# Shaping a minibinder for a P-II nitrogen regulator

A phenylalanine projects from a helix on the target, a P-II family nitrogen regulator from Gammaproteobacteria. Beside it lies a proline, with strands and loops completing the site. A 65-residue helical minibinder covers this surface.

Target sequence: MFWVTAIVRPFKLSEVYEKLVSDGVGGMTVTEVKGFGNQRADTEVYRGNTYTSRFVPKAKIEMAVSEDELERVLQSIMEASKTGSPGDGKIFVWKLEQAIRIRTAEINGDAI

Starting binder: PFKKYLGLYFEELIYIIEEYGDDPKEWKKLKKQFQKFLKKLLKIYEKEGDEEAVAMVEFMLSMLN

Co-folded model of the target and the binder:
């Protein structure tokens, strides 16, 4: 089982969500974040100005997936989030050691 | 369904205009996809009768014209 973190454009969030729900993903969390990717490092030439004008609003979507679902979920995120322009984001995949549903104490595959 | 993210979408729109507004290829591509998304939101909020959300989405669409 895996933990998946996808950093996507905010305006792609609804399409990604709808696709993943259609694929049967049971739950996901969304966090508003600021990204710094394929842009150059902050090169602010303004005296006293902040570098924050270079950070890009992004959406972070996270979910647990089974081994059997992983390839389909990754493909769904890729297809739903891609524009072809720089800044489309990234997907990170971690192995999960354990998952526990707090309400029921179900573990691992039964918790996700 | 994503009304709580309207502020995030607005911030993203401002970023895209500032970074790509003078790059015809990237601007045309991102603009088209962002417009499609906003038109979808507009239909949802119009059906729900959410006048404040409708006004916000219409304002964002006007910035892309």
């Amino acid at each position: 089982m895996f933990w998946v973190t996808a950093i996507v454009r905010p305006f792609k969030l609804s399409e990604v969500y709808e696709k993943l729900v259609s694929d049967g993903v049971g739950g996901m969390t969304v966090t508003e974040v600021k990204g710094f990717g394929n842009q150059r490092a902050d090169t602010e030439v303004y005296r006293g100005n902040t570098y924050t004008s270079r950070f890009v609003p992004k959406a972070k979507i996270e979910m647990a997936v089974s081994e059997d679902e992983l390839e389909r979920v990754l493909q769904s995120i890729m297809e739903a989030s891609k524009t072809g322009s720089p800044g489309d984001g990234k997907i990170f995949v971690w192995k999960l050691e354990q998952a526990i549903r707090i309400r029921t104490a179900e573990i691992n595959g039964d918790a996700i | 369904p994503f009304k709580k993210y309207l502020g995030l979408y607005f911030e993203e729109l401002i970023y895209i205009i500032e970074e790509y507004g003078d790059d015809p290829k990237e601007w045309k591509k991102l603009k088209k996809q962002f417009q499609k998304f906003l038109k979808k939101l507009l239909k949802i909020y119009e059906k729900e009768g959410d006048e404040e959300a409708v006004a916000m989405v219409e304002f964002m669409l006007s910035m892309l014209n």

All structures and outcomes here come from prediction, and none from experiment. Each step mutates the binder and compares the variant with the reference, the best design up to that point.

## Step 1: Positions 9, 12, 34 and 40

The mutations are Y to I at position 9, E to R at 12, F to W at 34 and K to R at 40. Binder Y9 and E12 rest on target P10 and F11, with E12 also hydrogen-bonding to the F11 backbone. Binder F34 touches the same phenylalanine, and K40 forms a salt bridge with target E18.

The variant is predicted to show weaker binding than the starting design. It has no reliable pose, and no single mutation can be blamed.

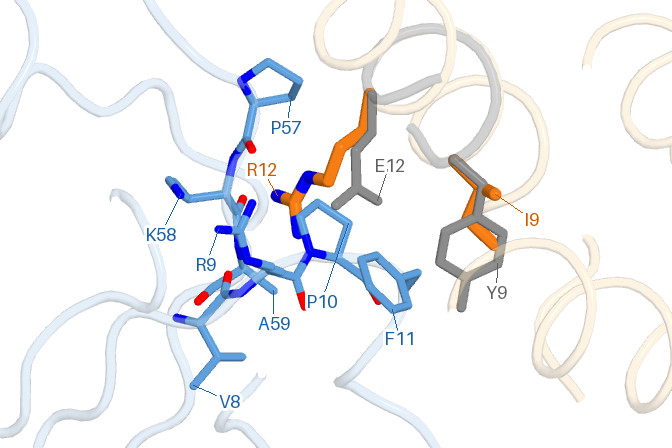
E to R at 12 and Y to I at 9, overlaid on the reference pose near target P10 and F11, with old side chains gray, new ones orange and target residues blue. Each close-up shows one of several predicted models, with close polar atoms joined by dashes; the description keeps to bonds found in a majority of the models.

## Step 2: Position 2

The mutation is F to T at position 2, in a loop where the ring lies against target L13, S14 and Y17.

The binder is predicted to bind much as before. Threonine makes no lasting contact, which suggests that the phenylalanine contributes little. The reference stays.

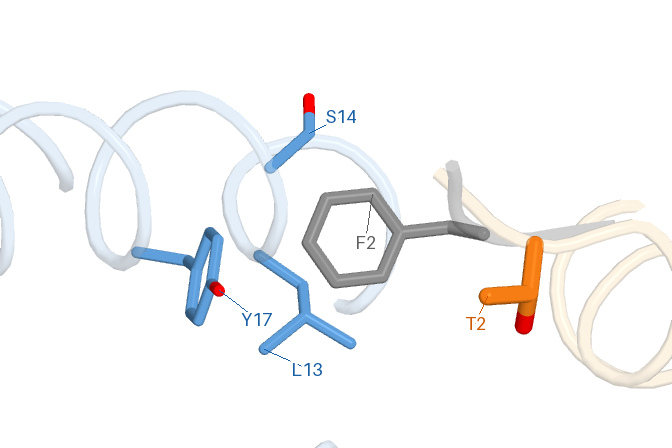
F to T at 2, beside target L13, S14 and Y17.

## Step 3: Positions 9 and 12

Y to F at position 9 accompanies E to S at 12. Both original residues lie in the first helix and touch target P10 and F11.

The pair may render the binder less potent, by prediction, and its placement becomes uncertain. Serine could be too short to reach the target backbone, but the two effects are not separated.

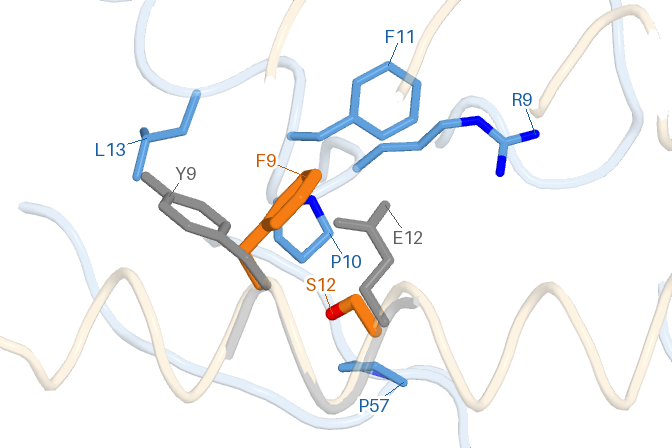
E to S at 12 and Y to F at 9, overlaid on the reference pose near target P10 and F11.

## Step 4: Positions 9 and 15

The mutations are Y to M at position 9 and Y to M at 15. The first tyrosine touches target P10 and F11, the second target V56 and P57.

For this pair, computed binding is steady, and the reference stands. Binder M9 keeps only P10, while M15 keeps both partners. Flexible nonpolar chains seem adequate substitutes for these rings.

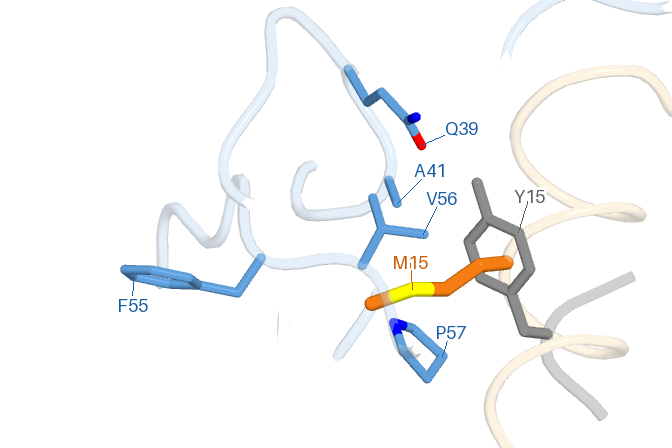
Y to M at 15, beside target V56 and P57.

## Step 5: Position 12

E to I at position 12 replaces the glutamate that covers target P10 and F11 and bonds to the F11 backbone.

Per the model, binding moves downward, and no dependable pose emerges. Isoleucine offers nonpolar surface but no side-chain hydrogen bond, so the polar contact probably matters.

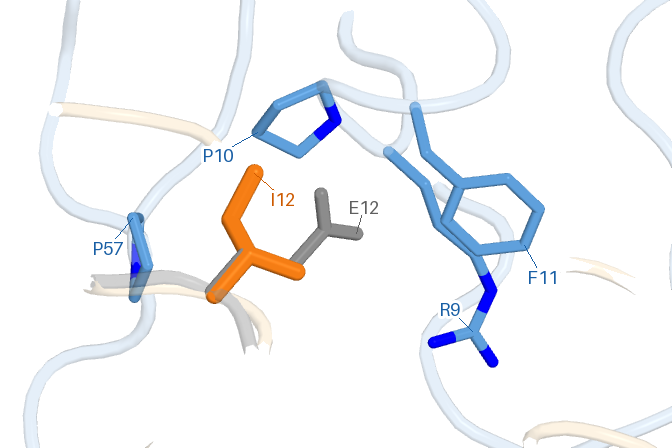
E to I at 12, overlaid on the reference pose near target R9, P10 and F11.

## Step 6: Positions 5, 8, 9 and 29

The mutations are Y to W at position 5, L to K at 8, Y to L at 9 and K to Y at 29. Binder Y5 touches target L13, V30 and E32; L8 touches P10 and E32; Y9 touches P10 and F11. Binder K29 grazes the target loop from T83 to S85.

If these mutations were made, binding would be expected to suffer. The model cannot place the variant with confidence. Added bulk or charge in a nonpolar patch might be responsible, though neither is tested alone.

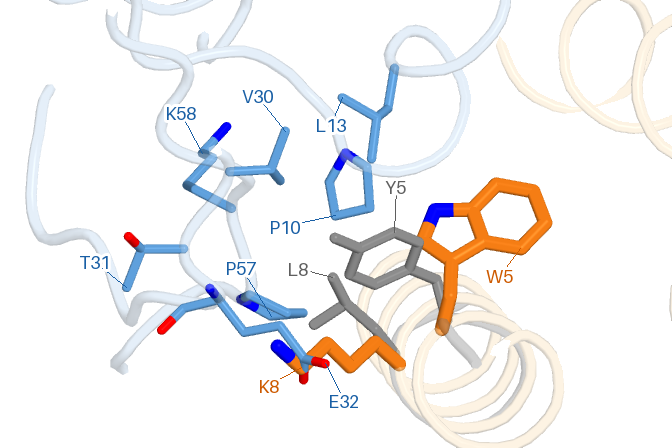
L to K at 8 and Y to W at 5, overlaid on the reference pose near target P10, L13, V30 and E32.

## Step 7: Position 5

Y to F at position 5 removes the hydroxyl from a ring lying on target L13, V30 and E32.

Binding is expected to be on par with the reference, which is retained. Phenylalanine keeps the same partners, so the hydroxyl appears dispensable.

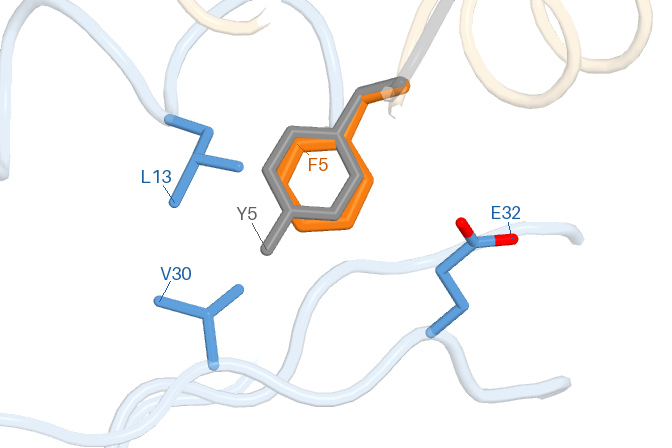
Y to F at 5, beside target L13, V30 and E32.

## Step 8: Position 16

I to L at position 16 alters a first-helix residue with no persistent target contact.

The binder is now predicted to bind more readily, and this variant becomes the reference. Leucine only brushes target R9, which hardly explains the gain. Its greater preference for helices may help.

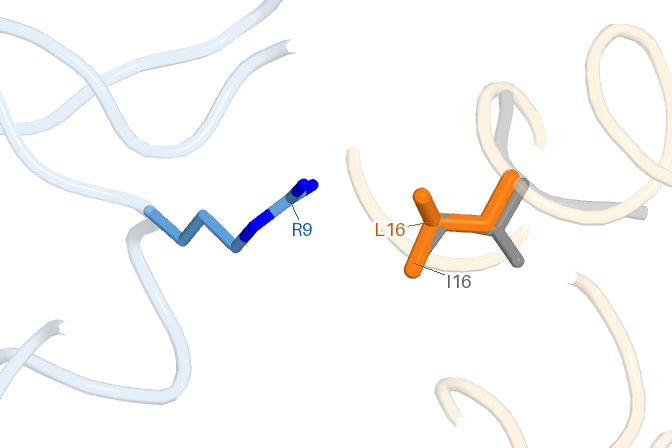
I to L at 16, near target R9.

## Step 9: Position 12

E to F at position 12 puts a ring where the glutamate meets target P10 and F11.

This may render the binder less potent, according to the prediction, and the pose is unresolved. As with isoleucine, nonpolar surface apparently cannot replace the bond to the target backbone.

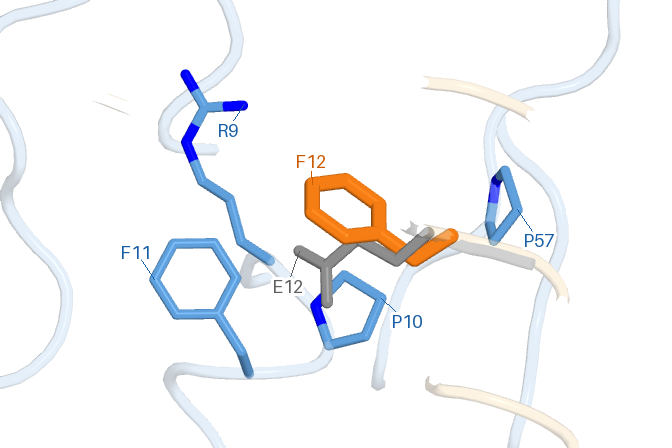
E to F at 12, near target R9, P10, F11 and P57.

## Step 10: Position 12

E to Q at position 12 exchanges the carboxylate at the backbone of target F11 for an amide of similar size.

Here computed binding is lower, again without a trustworthy pose. Glutamine can still form hydrogen bonds, so the charge itself seems important. A carboxylate is a stronger acceptor for a backbone NH and may also benefit from nearby target R9.

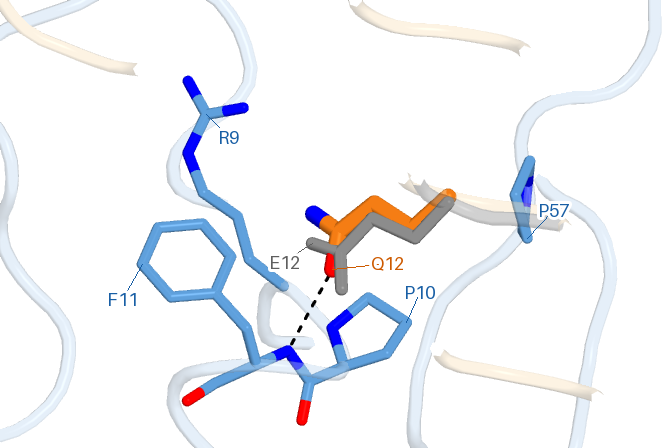
E to Q at 12, near target R9, P10, F11 and P57.

## Step 11: Position 30

L to Y at position 30 enlarges a second-helix residue resting on target T83 and S85.

Modelled binding moves downward. The tyrosine lies against target R9 and hydrogen-bonds to it, and binder K29 gains a bond to target S85. However, binder Y9 loses target F11, and binder Y20 loses its bond to the target P86 backbone. The larger ring may shift the interface at a net cost.

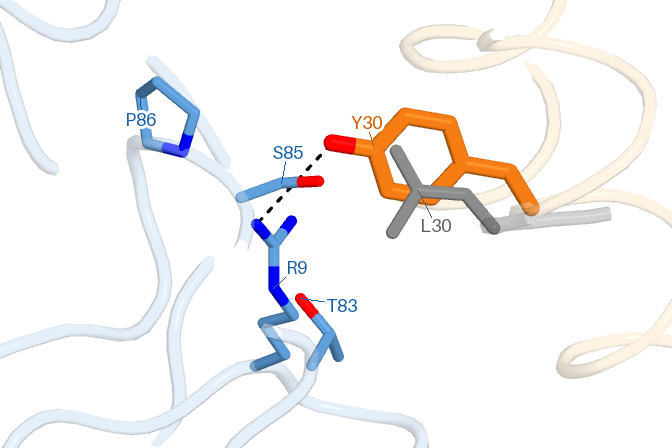
L to Y at 30, among target R9, T83, S85 and P86.

## Step 12: Position 2

The mutation is F to W at position 2. In the current reference, the phenylalanine touches target S14 and Y17.

With this mutation, binding is expected to improve, and the variant becomes the reference. Tryptophan reaches target L13 as well. Its broader ring may cover enough of the helix to contribute where phenylalanine adds little.

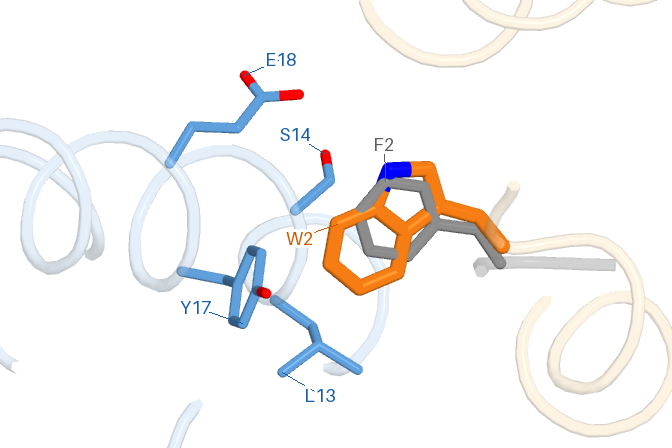
W replacing F at 2, beside target L13, S14, Y17 and E18.

## Step 13: Position 37

F to I at position 37 replaces a second-helix ring that lies against target F11.

The variant is predicted to show weaker binding, so the reference holds. Isoleucine still touches F11 and also reaches target E15, but a branched chain likely matches the aromatic surface less well.

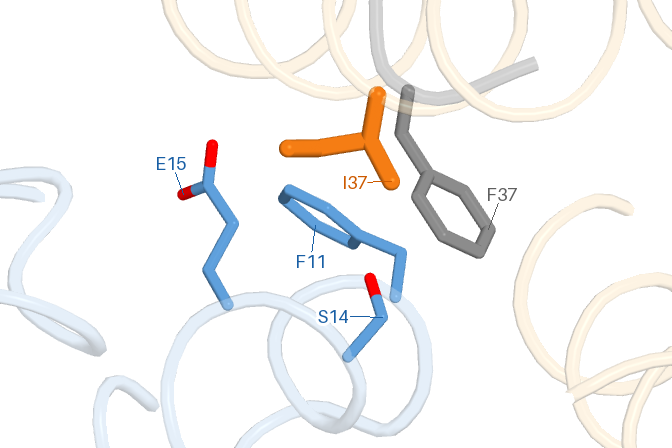
F to I at 37, beside target F11, S14 and E15.

## Step 14: Positions 9, 33, 34 and 41

The mutations are Y to F at position 9, Q to M at 33, F to Y at 34 and L to M at 41. Binder Y9, Q33 and F34 surround target F11. Y9 also touches target P10, while Q33 touches target T83 and hydrogen-bonds to target K12. Binder L41 has no regular contact.

The binder is now predicted to bind more readily, and all four mutations enter the reference. Packing partners are unchanged, the K12 bond disappears, and binder K29 gains bonds to target S85 and the T83 backbone. Methionine may suit the nonpolar surroundings of F11, but credit belongs to the group. The tolerance of binder F9 here points to serine as the likelier problem in step 3.

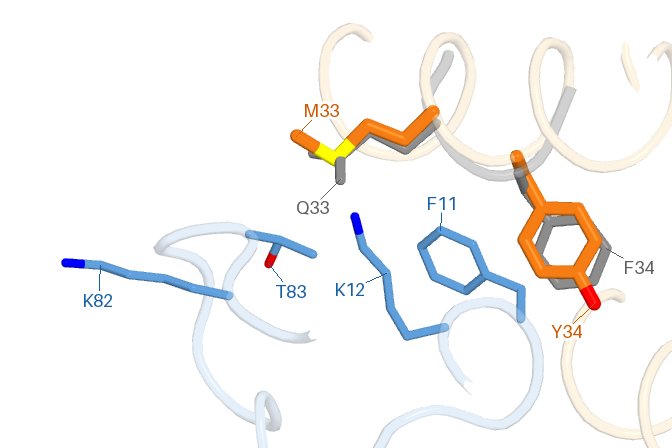
Q to M at 33 and F to Y at 34, near target F11, K12 and T83.

## Step 15: Position 2

W to I at position 2 replaces the ring spanning target L13, S14 and Y17.

The prediction is a far less potent binder, and tryptophan stays. Isoleucine keeps L13 and S14 but loses Y17. Lost ring coverage is a plausible cause, yet threonine gave up these contacts harmlessly in an earlier background, so contacts alone do not explain the size of the drop.

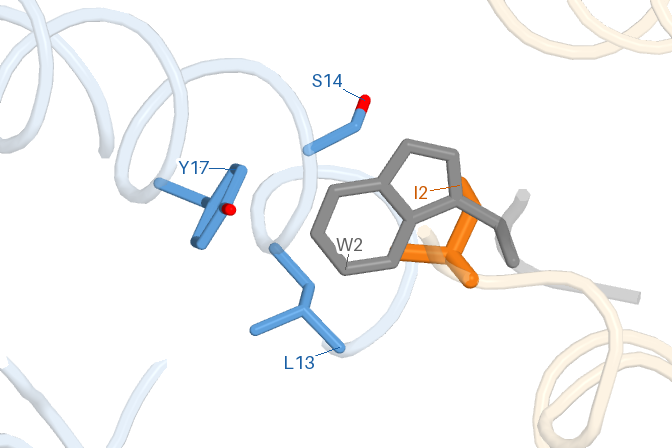
W to I at 2, beside target L13, S14 and Y17.

## Step 16: Positions 45 and 56

The mutations are Y to F at position 45, in the second helix, and M to S at 56, in the third. Neither original residue holds a target contact.

For this pair, computed binding is higher, and both are carried forward. The new residues also stay clear of the target, and binder F9 loses target F11. The contacts leave the gain unexplained.

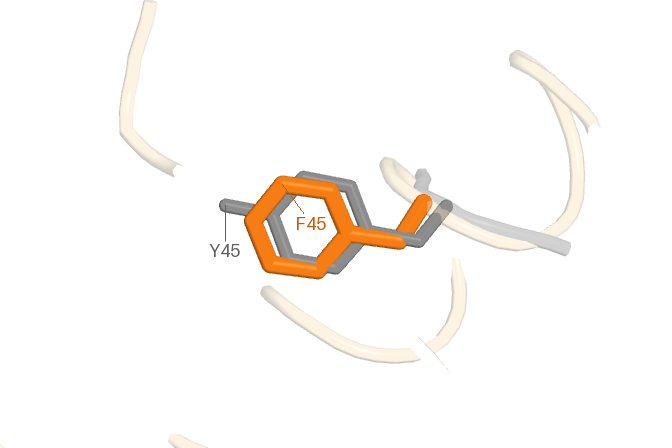
Y to F at 45, with no target residue close enough to be drawn.

## Step 17: Position 59

F to E at position 59 changes a third-helix residue that has no stable target contact.

Per the model, binding moves neither up nor down, and the mutation is not kept. Glutamate makes no stable contact either, consistent with a position outside the interface.

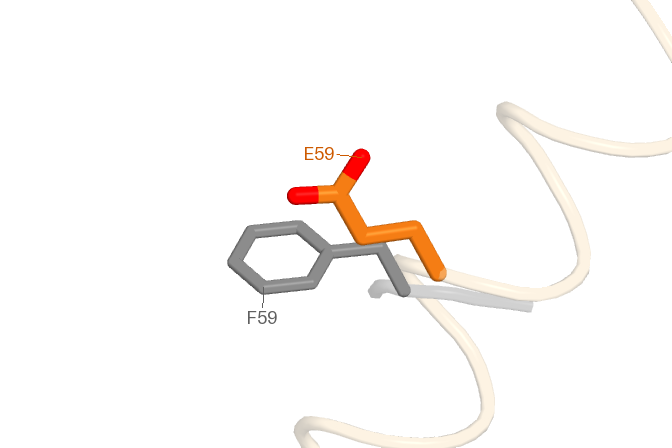
F to E at 59, with no target residue close enough to be drawn.

## The resulting design

The best design is that of step 16, which combines the mutations of steps 8, 12, 14 and 16. Its predicted binding is far better than that of the start, and its interface is modelled with confidence.

Final binder: PWKKYLGLFFEELIYLIEEYGDDPKEWKKLKKMYQKFLKKMLKIFEKEGDEEAVASVEFMLSMLN

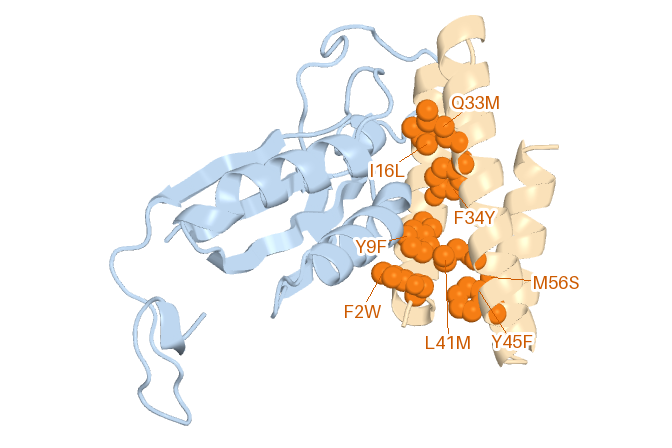
The whole final complex, with the target pale blue, the binder pale orange and side chains that differ from the start as orange spheres.

## What this target wants

The predictions favor a glutamate at binder position 12, lying across target P10 and F11 and bonding to the F11 backbone. Around that phenylalanine they favor nonpolar side chains: a ring at binder 37 and, as part of a jointly introduced set, M33 and Y34. Tryptophan is the preferred residue tried at binder 2, against target L13, S14 and Y17. Leucine is favored at 16, and at 30 beside target T83 and S85.

Other packing positions look more tolerant: Y or F at binder 5, Y, F or M at 9, and Y or M at 15. The modelled rim is polar, with binder E11 and K40 pairing with target K34 and E18, and binder Y20, E26 and K29 bonding to the target loop from T83 to P86. These bonds are not tested individually.

The predictions argue against replacing binder E12, even with glutamine, against isoleucine in place of the rings at 2 and 37, and against tyrosine at 30, despite the new hydrogen bond it offers.